The target is a trafficking protein particle complex subunit from flowering plants (Mesangiospermae): MIVCVAVVGHQNNPLYLQSFTEADDALKLHHIVHCSLDVIDERVNNPKRSAPTLNETFLGLLYPTENYKVYGYLTNTKVKFIMVTTDLDVKDADARNFFRKFHAAYVDAVSNPFHVPGKKIASRSFGSRVSTIVKSFGAGTTV

The starting design is an 87-residue minibinder: SLVRLTRRLINLIPSPRKRRIKFYYFGIFLSYLRKSPSYKKMFKKFIRILRRWTIIRIRRLVKSKKRRRRLIRRARILERRIIRILA

Backbone model:
Amino acid sequence: MIVCVAVVGHQNNPLYLQSFTEADDALKLHHIVHCSLDVIDERVNNPKRSAPTLNETFLGLLYPTENYKVYGYLTNTKVKFIMVTTDLDVKDADARNFFRKFHAAYVDAVSNPFHVPGKKIASRSFGSRVSTIVKSFGAGTTV
Amino acid sequence: SLVRLTRRLINLIPSPRKRRIKFYYFGIFLSYLRKSPSYKKMFKKFIRILRRWTIIRIRRLVKSKKRRRRLIRRARILERRIIRILA
Repeated sequence: MIVCVAVVGHQNNPLYLQSFTEADDALKLHHIVHCSLDVIDERVNNPKRSAPTLNETFLGLLYPTENYKVYGYLTNTKVKFIMVTTDLDVKDADARNFFRKFHAAYVDAVSNPFHVPGKKIASRSFGSRVSTIVKSFGAGTTV
Repeated sequence: SLVRLTRRLINLIPSPRKRRIKFYYFGIFLSYLRKSPSYKKMFKKFIRILRRWTIIRIRRLVKSKKRRRRLIRRARILERRIIRILA
């Protein structure tokens, strides 16, 4: 079950955070997103890893915890997507499929002429579309 | 004060871009702490994570071994002072 998704801008400013669990977890989700940004920064700036291409998109598992898997995605405009799941059996293909759908929803939301580039995403249709994608998570892609 | 010491800890990070996100999360976590002292444990966790990543970045980005050791010591001193205020 996906418990949180986040969008973080190029300048590392959070643009969107949605929880799908109890509201008292908002603080915990802020901690998870904060830690995830440190991990992403290390991966992008660490020369020992296979240098990600300038267009590196799927970052894979950022870190496992006892209770969560945290996945990352980097757009070609350096916007970061973070997905947090309690499903410890998640495969990379499932996470890639989630981010493909999430990225499409993001592009639609920021293409709105009333959206201010670099600012928080306030679109209700984005929130609804994200909820649909999250609820469908784990419905399956063939391996 | 808590605010001044935390800002000093963040400012040990050599990169302005990396500092920006730390100031943002500092603002969020401080706002929770101001709502209730029950958030002290959460704020201590933020400070420990902040110190850990600040030291990692100092080790990667500061070439002088003498300066690295001085900055790492300062980061740990600042963390301890902040934790003591939150006790």

The site runs along a helical stretch of the target, from Leu27 past His30, His31 and His34 to the acidic Asp38, Asp41 and Glu42, beside a loop spanning Gln11 to Pro14. The binder meets it with helices 2 and 3. All structures and outcomes here are computed, by comparing predicted interfaces, and none is measured. Each trial modifies the incumbent, the best design so far.

## Trial 1

Does p.Tyr24Lys improve, impair or maintain predicted binding?

Prediction: It likely impairs it severely. Binder Tyr24, on helix 2, rests against target Pro14, whereas the lysine variant cannot be placed reliably. A flexible, charged chain may be a poor partner for the proline ring.

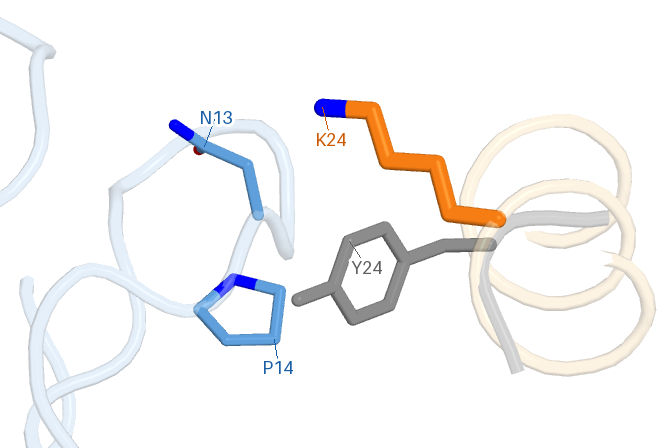
p.Tyr24Lys is overlaid on the incumbent's pose near target Asn13 and Pro14, with the old side chain gray, the new one orange and target residues blue. These views use one predicted model apiece and draw its polar contacts as dashes; the text follows the consensus of the predictions, so the two can differ.

## Trial 2

If I introduce p.Trp53Arg, does predicted binding go down?

Prediction: Yes, it drops sharply. On binder helix 3, Trp53 hydrogen-bonds to target Asp38 and covers Val39 and Glu42. Arginine yields no dependable pose, suggesting that complementary charge cannot substitute for the broad ring.

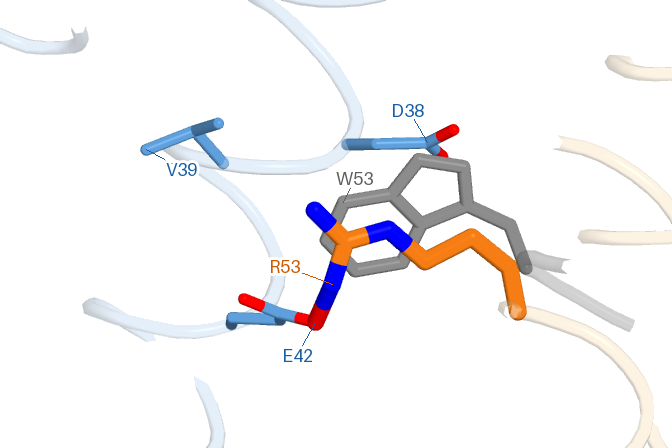
p.Trp53Arg is shown with target Asp38, Val39 and Glu42.

## Trial 3

Would p.Ile21Gln/p.Tyr24Val be expected to bind better or worse than the incumbent?

Prediction: Worse. On helix 2, binder Ile21 contacts target Asn12, Pro14 and Leu37, while Tyr24 shares Pro14. The variant's placement is uncertain. Reduced nonpolar packing may be responsible, but this trial cannot separate the replacements.

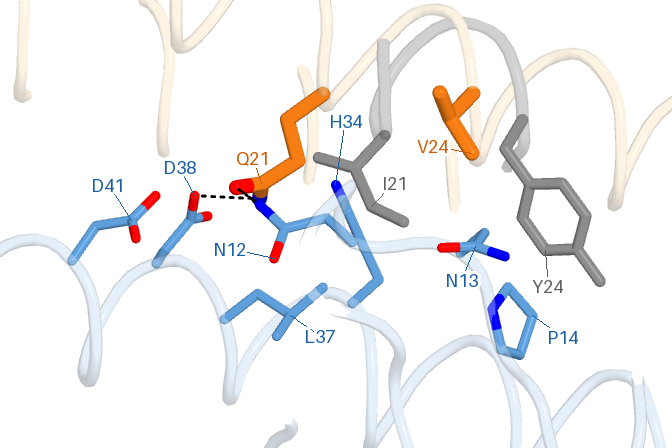
p.Ile21Gln/p.Tyr24Val appears among target residues including Asn12, Pro14 and Leu37.

## Trial 4

In deciding what to keep, should we expect p.Trp53Asn/p.Arg57His to bind worse than the incumbent?

Prediction: Yes, far worse. Binder helix 3 gives up both the Trp53 packing and the Arg57 salt bridges to target Asp38 and Asp41, and no trustworthy pose emerges. The shorter side chains may fail to reach this acidic patch.

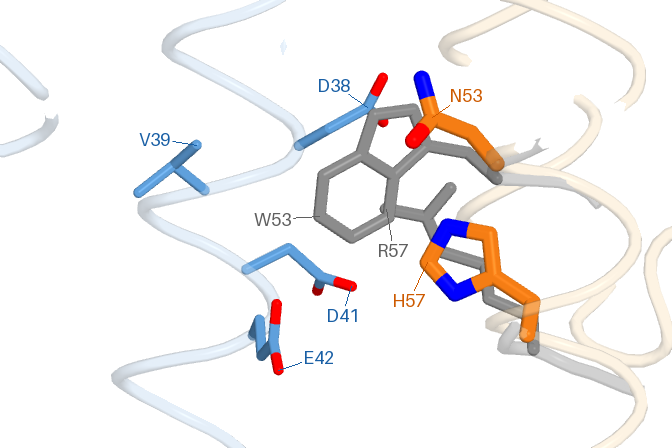
p.Trp53Asn/p.Arg57His is overlaid on the incumbent's pose beside target Asp38, Val39, Asp41 and Glu42.

## Trial 5

What is the likely effect of p.Arg20Tyr on modelled binding?

Prediction: It likely impairs it greatly. Binder Arg20, on helix 2, only grazes target Gln11, yet the tyrosine variant has no reliable placement. The contacts do not explain this loss.

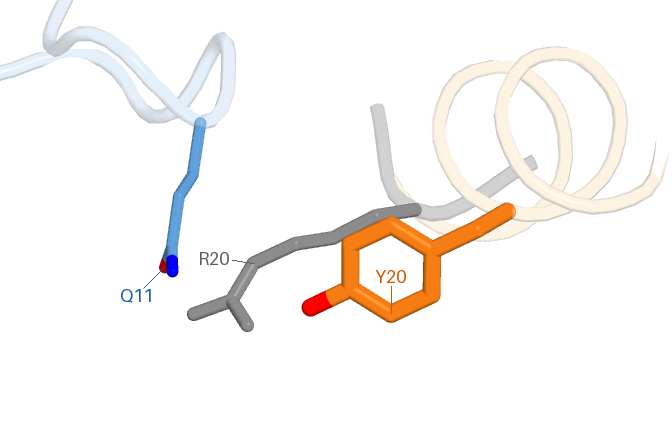
p.Arg20Tyr is shown beside target Gln11.

## Trial 6

If I make p.Phe29Ile/p.Trp53Phe, does computed binding fall?

Prediction: Yes, steeply. Binder Phe29, on helix 2, lies against target Leu27, His30 and His31, while Trp53 covers the acidic end. Both side chains shrink, phenylalanine lacks tryptophan's hydrogen-bond donor, and the pose becomes uncertain. Either replacement, or both, could be responsible.

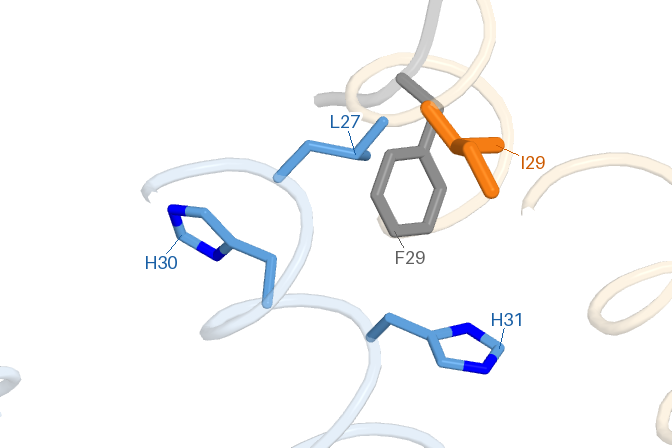
The p.Phe29Ile replacement is shown with target Leu27, His30 and His31.

## Trial 7

Is p.Arg57Tyr predicted to bind better or worse than the incumbent?

Prediction: Better, and it becomes the incumbent. Binder position 57, on helix 3, trades salt bridges with target Asp38 and Asp41 for a hydrogen bond to Asp38, while binder Arg60 gains a bridge to Asp41. The stiffer tyrosine may satisfy one carboxylate while leaving the other to its neighbour.

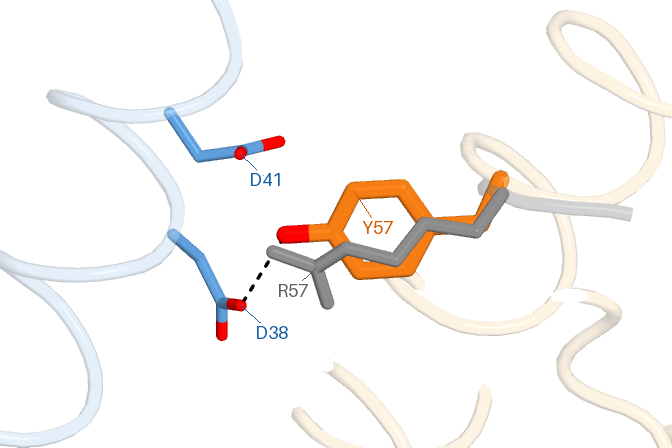
p.Arg57Tyr appears with target Asp38 and Asp41.

## Trial 8

As we choose among designs, should we expect p.Tyr24Val to bind worse than the incumbent?

Prediction: No, it should bind better, and it is carried forward. Binder Tyr24 leaned on target Pro14; valine merely brushes Gln11, Asn12 and Asn13. Binder Lys18, Ile21 and Tyr25 gain contacts with target Glu42, Asp41 and Val33 respectively, although Arg60 loses Asp41 and Asn46.

A compact nonpolar residue may let helix 2 settle differently, without lysine's charge. The loss in trial 3 may therefore reflect Gln21 or the different residue at position 57.

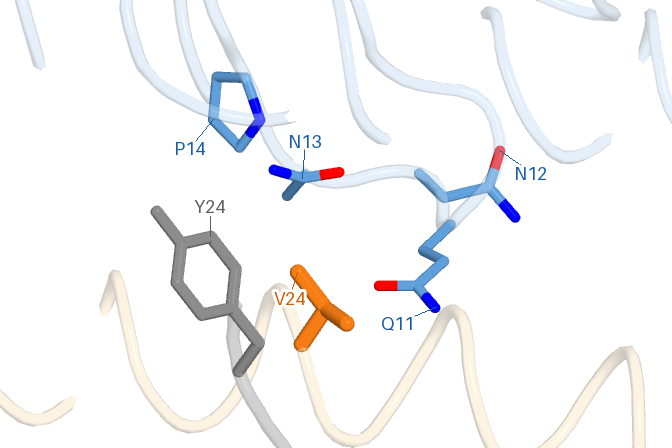
p.Tyr24Val is shown along the target loop from Gln11 to Pro14.

## Trial 9

Does p.Ile28His improve, impair or maintain computed binding?

Prediction: It likely impairs it severely. Binder Ile28, on helix 2, spans target Pro14 and His30; histidine contacts Asn13 and Pro14 instead. Despite some gains elsewhere, binder Phe29 and Tyr39 lose target Leu27, and Ile21 loses Asn12. The polar ring may shift the binder away from favorable packing.

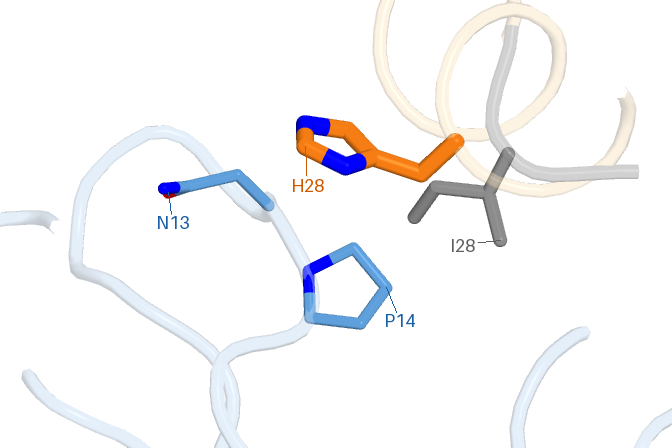
p.Ile28His appears near target Asn13 and Pro14, with the incumbent overlaid on the variant's pose.

## Trial 10

If I introduce p.Ile28Ser instead, does predicted binding go down?

Prediction: Yes, by a wide margin, and the variant cannot be positioned with confidence. Serine is probably too small to fill isoleucine's space between target Pro14 and His30. Together with histidine, it suggests that binder position 28 needs nonpolar bulk.

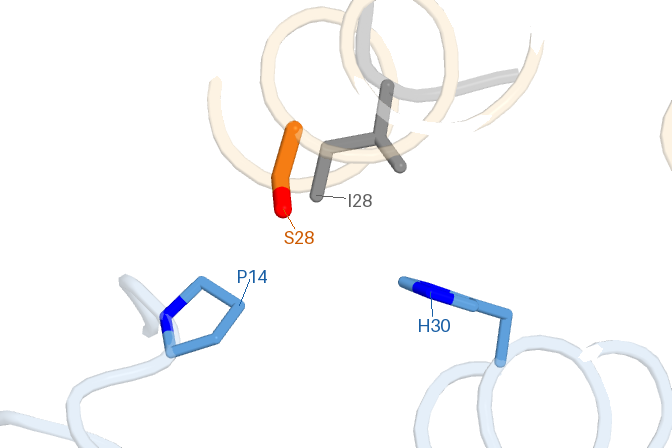
p.Ile28Ser is shown with target Pro14 and His30.

## Trial 11

Would p.Phe29Tyr be expected to bind better or worse than the incumbent?

Prediction: Better, so it is kept. The binder's ring retains target Leu27 and His31 and adds a hydrogen bond to His31. That polar link plausibly outweighs the loss of its His30 contact and of binder Lys45's packing against His31.

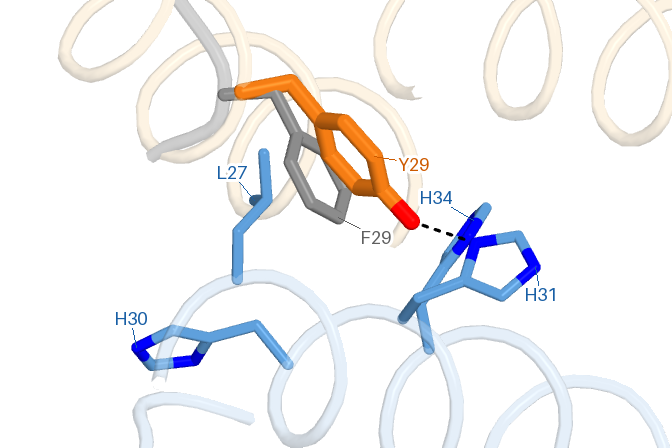
p.Phe29Tyr appears with target Leu27, His30, His31 and His34.

## Trial 12

For our selection, should we expect p.Ile21Ser/p.Ile49His to bind worse than the incumbent?

Prediction: No, it should bind better, and both replacements are kept. Binder Ser21 exchanges isoleucine's packing for a hydrogen bond to the backbone of target Asn12. On helix 3, His49 preserves the contact with target Cys35 and adds a hydrogen bond to Asp38.

Binder Val24 and Tyr25 now reach target Pro14, and Tyr29 bonds to His34, while Arg17 and Lys18 each lose a salt bridge. Better polar pairing may explain the gain, but neither replacement can be credited alone.

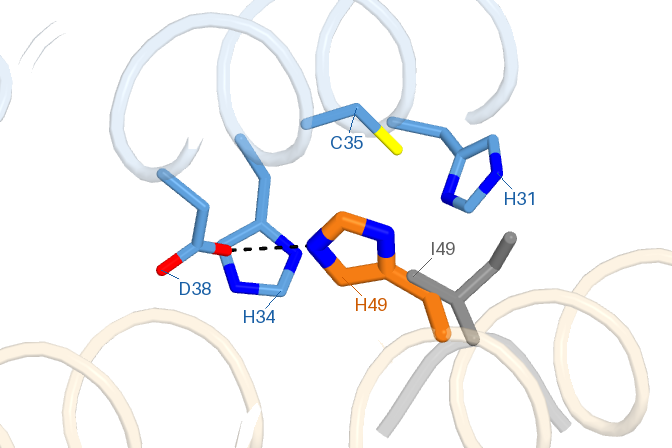
The p.Ile49His replacement is shown with target His31, His34, Cys35 and Asp38.

## Trial 13

How would you estimate the effect of p.Tyr25Arg on modelled binding?

Prediction: It likely impairs it greatly. Binder Tyr25, on helix 2, nestles against target Pro14, His34 and Leu37; arginine gives no credible pose. This largely nonpolar surface probably suits a ring better than a charge.

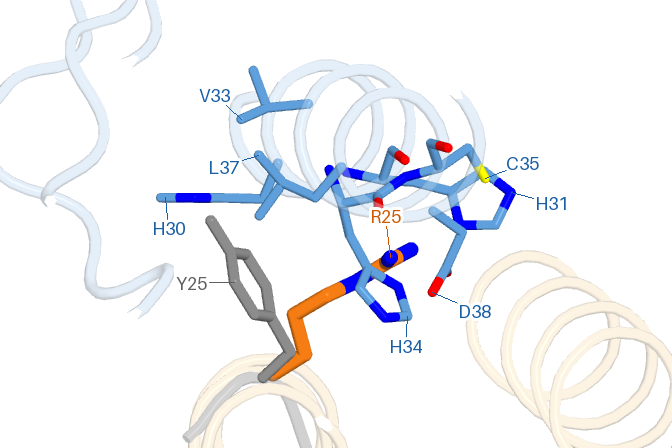
p.Tyr25Arg is overlaid on the incumbent's pose near target residues including His30, His34 and Leu37.

## Trial 14

If I make p.Ser21Gln, does computed binding fall?

Prediction: Yes, it drops. Binder Gln21 touches target Asn12 and Leu37 but lacks serine's bond to the backbone. Binder Val24 also loses target Pro14, although Lys18 gains a salt bridge to Asp38. The longer polar chain may fit the loop less well.

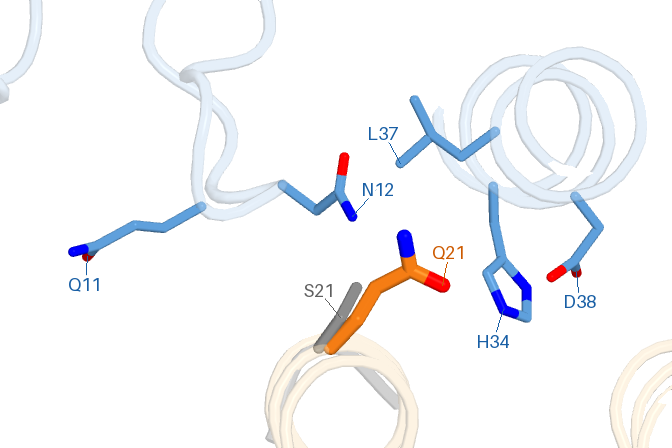
p.Ser21Gln appears among target residues including Asn12, Leu37 and Asp38.

## Trial 15

Is p.Lys22Leu/p.Tyr25His predicted to bind better or worse than the incumbent?

Prediction: Far worse, with no dependable placement. Binder Lys22, on helix 2, hydrogen-bonds to target His34 and forms a salt bridge with Asp38. Leucine can do neither, and histidine offers less packing surface than Tyr25. Their shares of the loss are unknown.

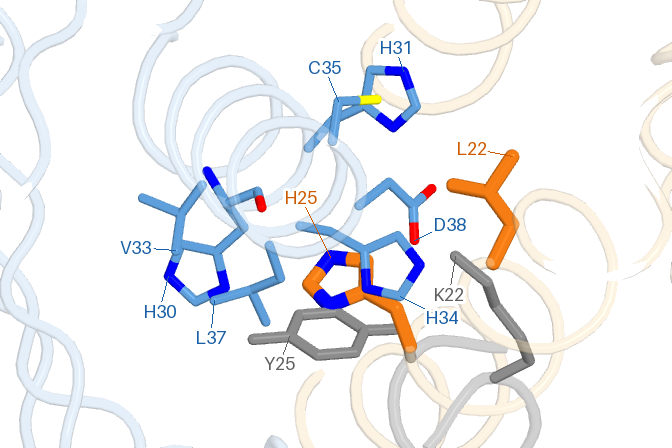
p.Lys22Leu/p.Tyr25His is shown near target residues including His34, Leu37 and Asp38.

## Trial 16

In deciding what to retain, should we expect p.Lys22Tyr/p.Tyr25Arg to bind worse than the incumbent?

Prediction: Yes, much worse. The binder loses the charge facing target Asp38 and the ring against Leu37, and its pose is uncertain. Since p.Tyr25Arg alone causes a large predicted loss, this says little about Tyr22 except that it provides no rescue.

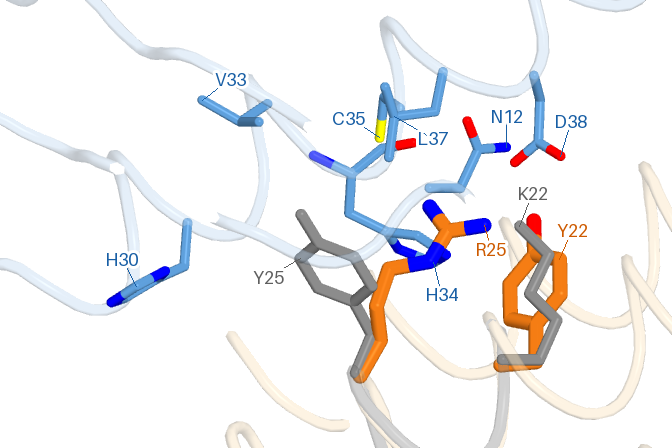
p.Lys22Tyr/p.Tyr25Arg is overlaid on the incumbent's pose near target residues including His34, Leu37 and Asp38.

## Trial 17

Does p.Lys22His improve, impair or maintain predicted binding?

Prediction: It likely impairs it. Binder His22 hydrogen-bonds to target His34 and Asp38, but the salt bridge disappears. Binder Ser21 loses its bond to the Asn12 backbone as Tyr25 gains one, and Val24 leaves target Pro14. Mostly neutral histidine seems a poorer partner for Asp38 than lysine.

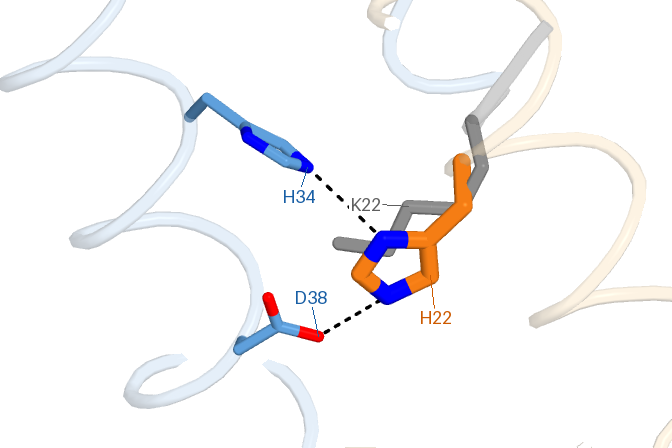
p.Lys22His appears with target His34 and Asp38.

## What the target asks of a binder

The best design comes from trial 12, carries p.Ile21Ser/p.Tyr24Val/p.Phe29Tyr/p.Ile49His/p.Arg57Tyr, and is predicted to bind far better than the start, with a confidently modelled interface.

Its sequence is: SLVRLTRRLINLIPSPRKRRSKFVYFGIYLSYLRKSPSYKKMFKKFIRHLRRWTIIYIRRLVKSKKRRRRLIRRARILERRIIRILA

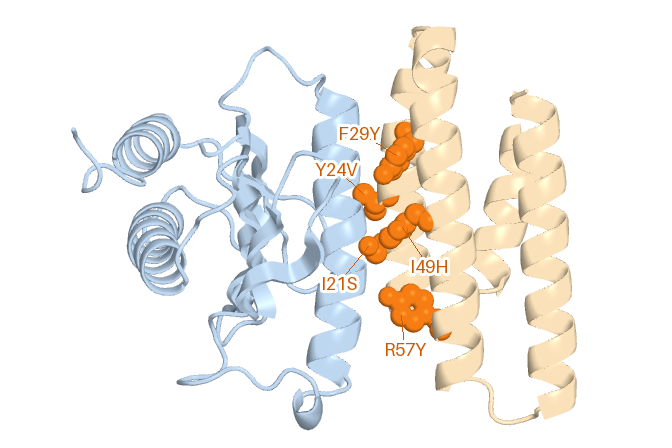
The final complex shows the target in pale blue and the binder in pale orange, with side chains that differ from the start as orange spheres.

On binder helix 2, the predictions favor a positive Lys22 facing target Asp38, an aromatic Tyr25 against Pro14, His34 and Leu37, and a nonpolar Ile28 against His30. Tyr29 combines packing on target Leu27 with hydrogen bonds to His31 and His34. Beside the target loop, the compact Ser21 and Val24 are preferred.

On helix 3, they favor the broad Trp53 ring over the target's acidic patch, flanked by hydrogen-bonding Tyr57 and His49 (the latter tested only alongside Ser21), with Arg60 pairing with target Asp41 and Glu42.

They disfavor positive charge at binder positions 24, 25 and 53, polar residues at 28, glutamine at 21, histidine at 22 and, for unclear reasons, tyrosine at 20. Even facing acidic residues, a ring that can hydrogen-bond may serve better than another positive charge.